# Mutations in a minibinder against a Eubacteriales phage protein

The target was a phage protein from Eubacteriales.

Target sequence: MDKYDKELLKKIDSGEELTRSELCDIIFEFEIERKDGGNRRWSRSVTTISKIGDRYFSTTWEEGLTEYQENEYYYQPVEVEKKTYEKTITVNEWVPVNQESEDK

Starting binder sequence: DEEDRRLLIRIIFLIIELLEIADNDSALKYLYERAKKYIRKGDINERRVLRLVENAIRYIRRKMAGDEEGEEIIRALERLKRRVEEMIAEAQ

A model of the two together, with the target as the first chain:
Amino acid sequence: MDKYDKELLKKIDSGEELTRSELCDIIFEFEIERKDGGNRRWSRSVTTISKIGDRYFSTTWEEGLTEYQENEYYYQPVEVEKKTYEKTITVNEWVPVNQESEDK
Amino acid sequence: DEEDRRLLIRIIFLIIELLEIADNDSALKYLYERAKKYIRKGDINERRVLRLVENAIRYIRRKMAGDEEGEEIIRALERLKRRVEEMIAEAQ
Repeated sequence: MDKYDKELLKKIDSGEELTRSELCDIIFEFEIERKDGGNRRWSRSVTTISKIGDRYFSTTWEEGLTEYQENEYYYQPVEVEKKTYEKTITVNEWVPVNQESEDK
Repeated sequence: DEEDRRLLIRIIFLIIELLEIADNDSALKYLYERAKKYIRKGDINERRVLRLVENAIRYIRRKMAGDEEGEEIIRALERLKRRVEEMIAEAQ
């Protein structure tokens, strides 16, 4: 892990706010996943998952959708972890009546 | 050492040229500006270039998913990635 990466983590751990440049770094340089919100006319909300070392962070930011709209970085990263859950879903289907005569 | 630095600079310029055609993708624009900053500031080392290449692969894979030209670009970037990884291994 590079010296800059360690200093970034230390700054986050201390509660010190990241600068716009540092926010761009965590959002884009360390990105492993992003989820786009619905598009508005000129912008959309984006949530980016970043990995620095063995730690994960979620940062929400606004992506400009036109040539006149700049991106906005209003929020600081929040440390997160991946939770995996199994989900049971009910599946319903309509089947033909009396198909047993064709079952093999 | 001096040959390694020239190669790293070459890799950065190849990435700049590749990304120059990127349009309004925020991540590709960020990467383009980062690559240019490395050249302008002279802040060039193997780890920074490796990360630059890895990011280029990820964003091209996302932008050009399913595109044959995109796959060719990714294969070329992966060769560059391996070359930079060899430099890092030799320096240790």

All structures and outcomes were computed predictions, with nothing measured in a laboratory.

## N to Q at position 55

This mutant looked like a large improvement in predicted binding. In the binder's third helix, N55 had hydrogen-bonded to the backbone of target E29. Q55 kept that bond, packed against E29 and also bonded to the backbone of target E31, probably thanks to its longer reach. Binder R58 lost its bond to that backbone, while binder N45 engaged target D2 and binder R48 engaged target Y4 and D25. The variant became the running best.

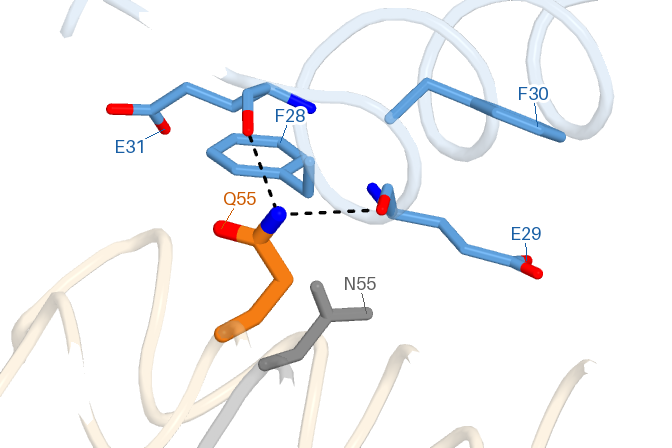
N to Q at position 55, with the old side chain gray, the new one orange and target F28 through E31 blue. Each close-up shows one of several predicted models, with close polar atoms joined by dashes; a bond that most other predictions lack is treated as absent in the text.

## S to R at position 26

With this mutation, the binder's predicted hold loosened sharply. S26, in the second helix, had packed against target F28 and W61 and hydrogen-bonded to target E63 and N71. The variant could not be placed reliably and was dropped. Arginine was probably too bulky for the site.

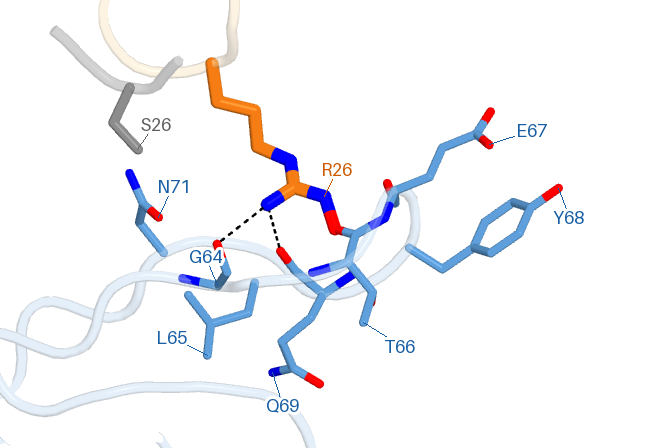
S to R at position 26, with target G64 through Q69 and N71.

## Y to K at position 30

The predicted change in binding was a large decrease. Y30, in the binder's second helix, had lain against target C24, D25, F28 and E29, hydrogen-bonding to both acids. No dependable complex emerged with lysine, suggesting that a complementary charge could not replace the ring's broad surface. Y30 was retained.

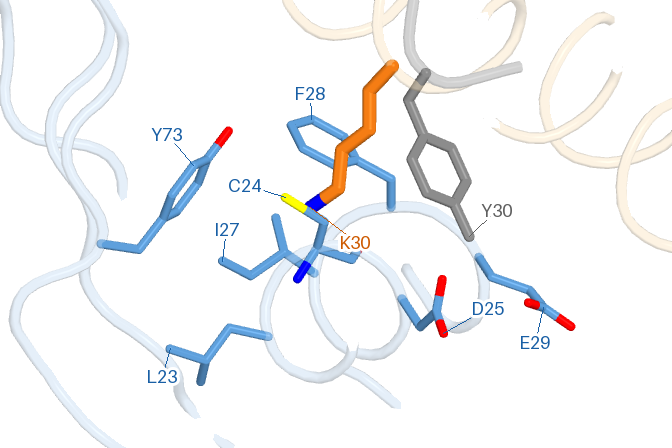
Y to K at position 30, overlaid on the earlier pose, with target C24, D25, F28 and E29.

## D to S at position 1 and R to K at position 34

The computed verdict on this pair was essentially no change. Binder position 1, in a loop, made no stable target contact in either form. In the second helix, binder R34 had formed salt bridges with target D25 and E29, and K34 kept only the first. Other contacts came and went, possibly offsetting one another. The running best stood.

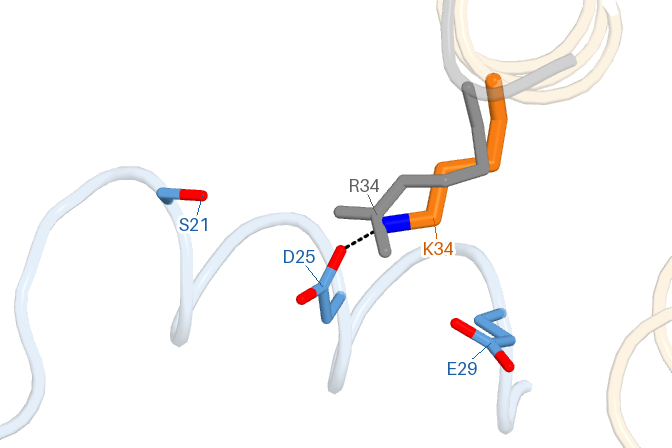
R to K at binder position 34, with target S21, D25 and E29.

## A to L at position 27 and R to Y at position 51

Relative to the running best, this variant greatly reduced predicted binding. Binder A27, in the second helix, had rested on target F28. Binder R51, in the third, had formed salt bridges with target D5 and E29 and packed against E29 and F30. The variant had no reliable placement and was discarded, without showing which mutation was responsible.

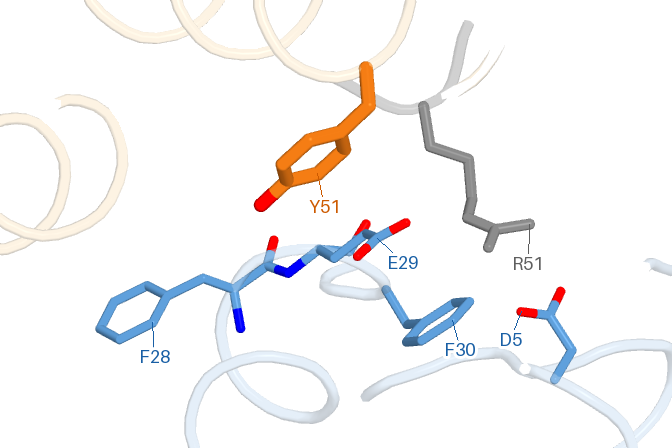
R to Y at position 51, with target D5, F28, E29 and F30.

## A to K at position 27 and R to K at position 58

This double mutant looked like an improvement in modelled binding. Binder K27 preserved the packing against target F28 and added a salt bridge to target E31. In the third helix, K58 gave up arginine's contacts with E31 but still packed against target I32 and bonded to its backbone. A close approach between two positive residues, binder R62 and target R34, also disappeared. The new bridge may have helped, although neither mutation was tested alone. Both were carried forward.

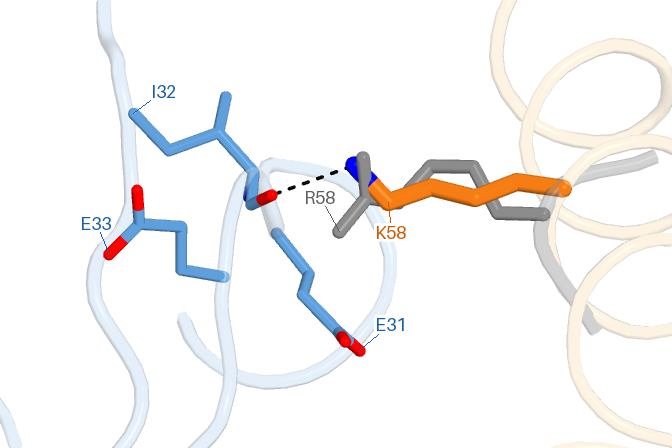
R to K at position 58, with target E31, I32 and E33.

## S to N at position 26 and R to L at position 34

With these mutations, the modelled grip on the target weakened greatly. Binder N26 kept the hydrogen bonds to target E63 and N71 but lost serine's packing against F28 and W61. Binder L34 only grazed target D25, where arginine had made a salt bridge. Either loss could have mattered, despite a new bond from binder K37 to target S21. Neither mutation was kept.

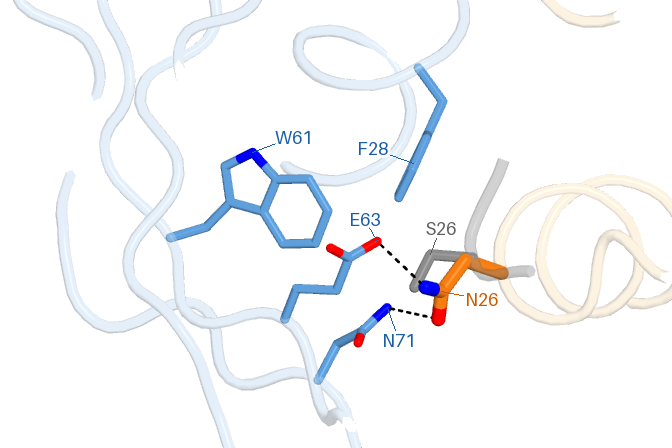
S to N at position 26, with target F28, W61, E63 and N71.

## R to K at position 48

The computed effect on binding was a large decrease. R48, in the third helix, had packed against target Y4 and E29 and formed salt bridges with D25 and E29, whereas K48 merely brushed target D2. Binder N45 and R62 also lost interactions, though others appeared along the second helix. Charge alone seemed insufficient without arginine's reach and broad guanidinium group, and R48 stayed.

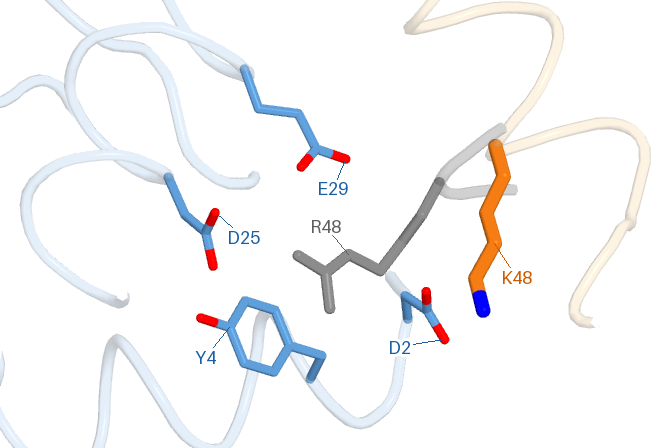
R to K at position 48, with target D2, Y4, D25 and E29.

## K to V at position 27 and Y to F at position 30

The prediction for this pair was no appreciable change in binding. Binder V27 still touched target F28 but lost the salt bridge to target E31, which binder K58 picked up. Binder F30 kept tyrosine's packing without its hydrogen bonds, suggesting that the ring mattered more than the hydroxyl. The variant was not adopted.

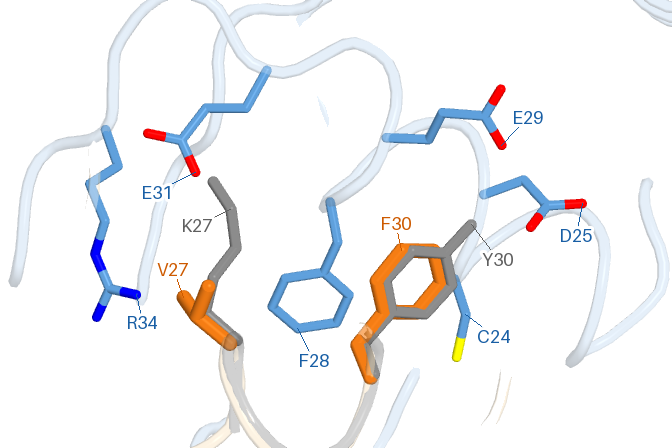
K to V at position 27 and Y to F at position 30, with target C24, D25, F28, E29 and E31.

## Y to N at position 30 and R to Y at position 51

This variant cut predicted binding far below that of the running best. It removed both the ring that covered target C24, D25, F28 and E29 and the charge that paired with target D5 and E29. No trustworthy arrangement was found, and the pair was rejected.

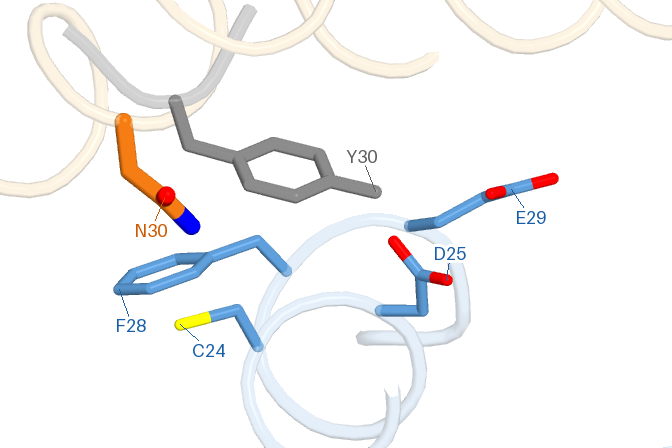
Y to N at position 30, overlaid on the earlier pose, with target C24, D25, F28 and E29.

## R to Y at position 51

The single mutant looked like a large step backward in predicted binding. With no arginine here to bridge target D5 and E29, the binder again lacked a reliable placement. This mutation could therefore have accounted for both earlier losses involving it, leaving its partners' effects unknown. R51 was retained.

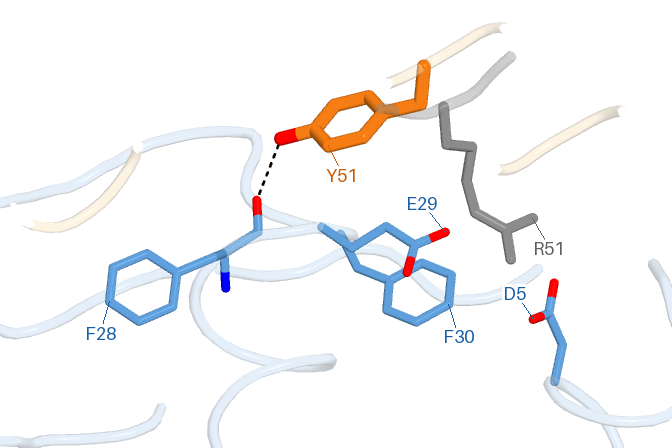
R to Y at position 51, beside target D5 and F28 through F30.

## R to E at position 10 and R to K at position 34

With this pair, the binder's predicted hold tightened. Position 10, in the first helix, had no lasting target contact before or after, and binder K34 bridged to target D25 just as arginine had. The contacts did not explain the gain. The variant became the running best.

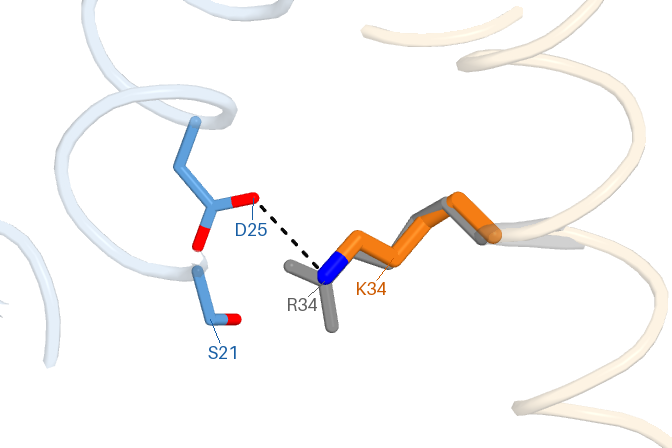
R to K at binder position 34, with target S21 and D25.

## R to A at position 48 and R to L at position 51

The expected change in binding was a steep decrease. The two arginines had together paired with target D5, D25 and E29 and packed against target Y4 and F30. Their nonpolar replacements could form no salt bridges, which probably explained why no convincing complex was obtained. Both arginines stayed.

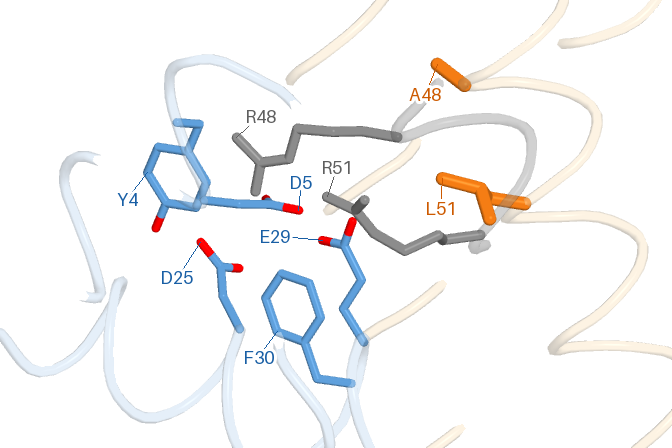
R to A at position 48 and R to L at position 51, with target Y4, D5, D25, E29 and F30.

## R to N at position 47

The computed verdict was little or no change. Both side chains at this third-helix position only skimmed target D2, consistent with a peripheral role. Binder N24 gained packing against target E67 without evident benefit, and the running best stood.

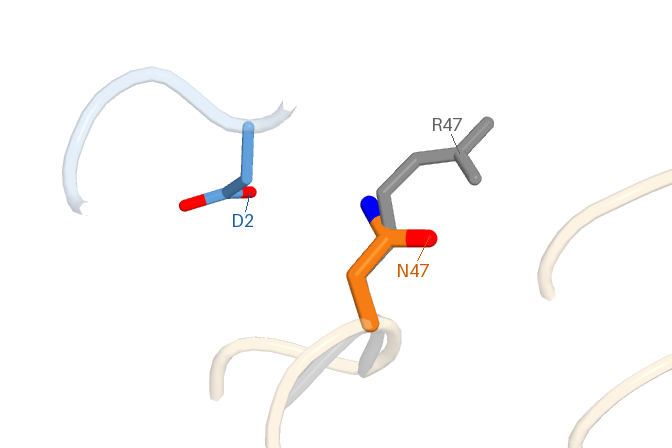
R to N at position 47, with target D2.

## K to R at position 27 and Y to E at position 30

Compared with the running best, this variant sharply reduced predicted binding. It could not be positioned with confidence and was dropped. Binder R27 conserved the charge that had paired with target E31, but E30 put an acid where the ring had met target D25 and E29. Lost packing and repulsion at position 30 were plausible causes, though the mutations were not separated.

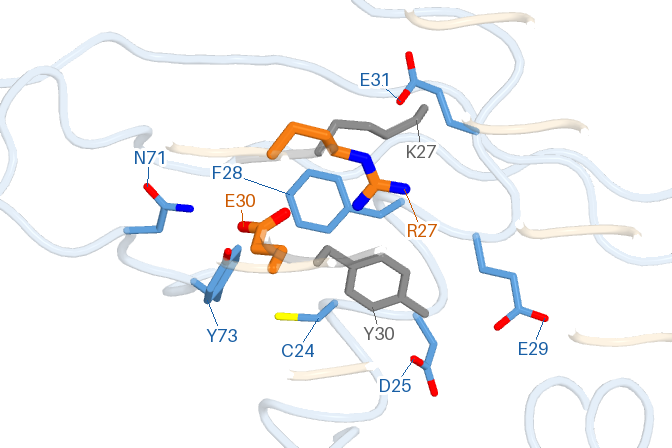
K to R at position 27 and Y to E at position 30, overlaid on the earlier pose, with target D25, F28, E29 and E31.

## S to E at position 26

This mutant looked like a step backward in modelled binding. Binder E26 packed against target E63 and N71 and still bonded to N71, but lost serine's bond to E63 and its packing against F28 and W61. A longer, acidic side chain probably fitted poorly beside E63. S26 was retained.

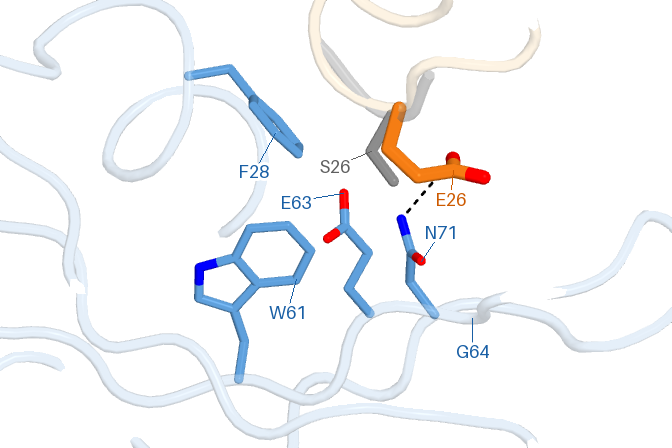
S to E at position 26, with target F28, W61, E63 and N71.

## K to Y at position 58 and R to A at position 62

With these mutations, the predicted hold was about the same. Binder Y58 packed against and hydrogen-bonded to target E31 instead of I32. Further along the third helix, A62 lost a salt bridge to E31 but also removed the like-charge approach to target R34, which had reappeared in the running best. Binder K27 gained a bond to the backbone of target F28. These changes may have cancelled out, and the pair was not kept.

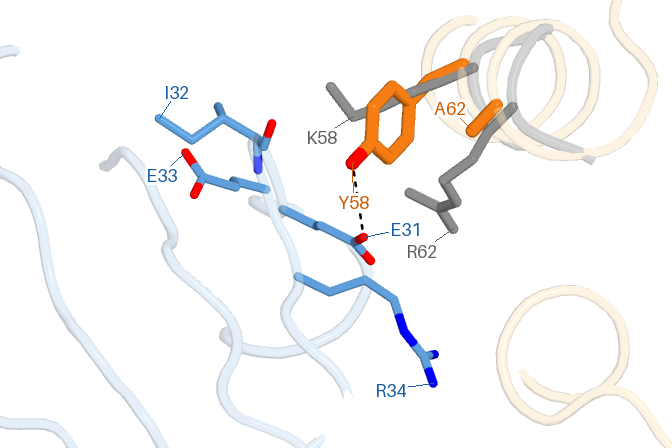
K to Y at position 58 and R to A at position 62, with target E31 through R34.

## The final design and what the target favored

The best design overall carried R to E at position 10, A to K at position 27, R to K at position 34, N to Q at position 55 and R to K at position 58. Its interface was modelled with confidence, and its predicted binding was far better than that of the starting design.

Final binder sequence: DEEDRRLLIEIIFLIIELLEIADNDSKLKYLYEKAKKYIRKGDINERRVLRLVEQAIKYIRRKMAGDEEGEEIIRALERLKRRVEEMIAEAQ

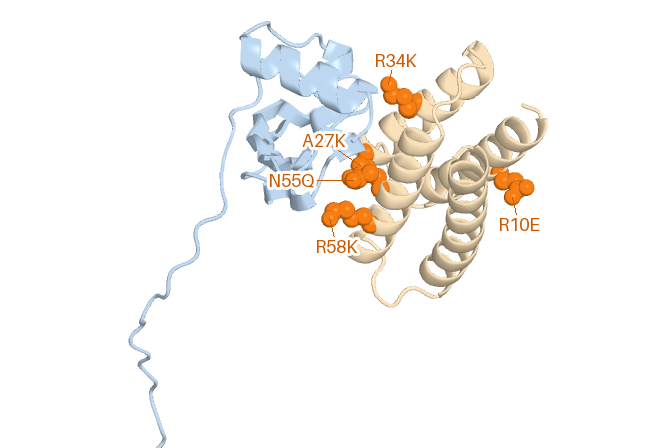
The final complex, with the target pale blue, the binder pale orange and side chains that differ from the start as orange spheres.

The predictions favored a binder whose second and third helices met target D5, D25, E29 and E31 with positive charges while packing around target F28. They preferred arginine at binder positions 48 and 51, a small polar serine at 26, an aromatic ring at 30 and glutamine at 55 to reach the target backbone. Either arginine or lysine served at binder position 34, while positions 27, 47, 58 and 62 tolerated some variation.

The predictions argued against larger residues at position 26, loss of the ring at 30, uncharged residues at 51 and even the conservative change to lysine at 48.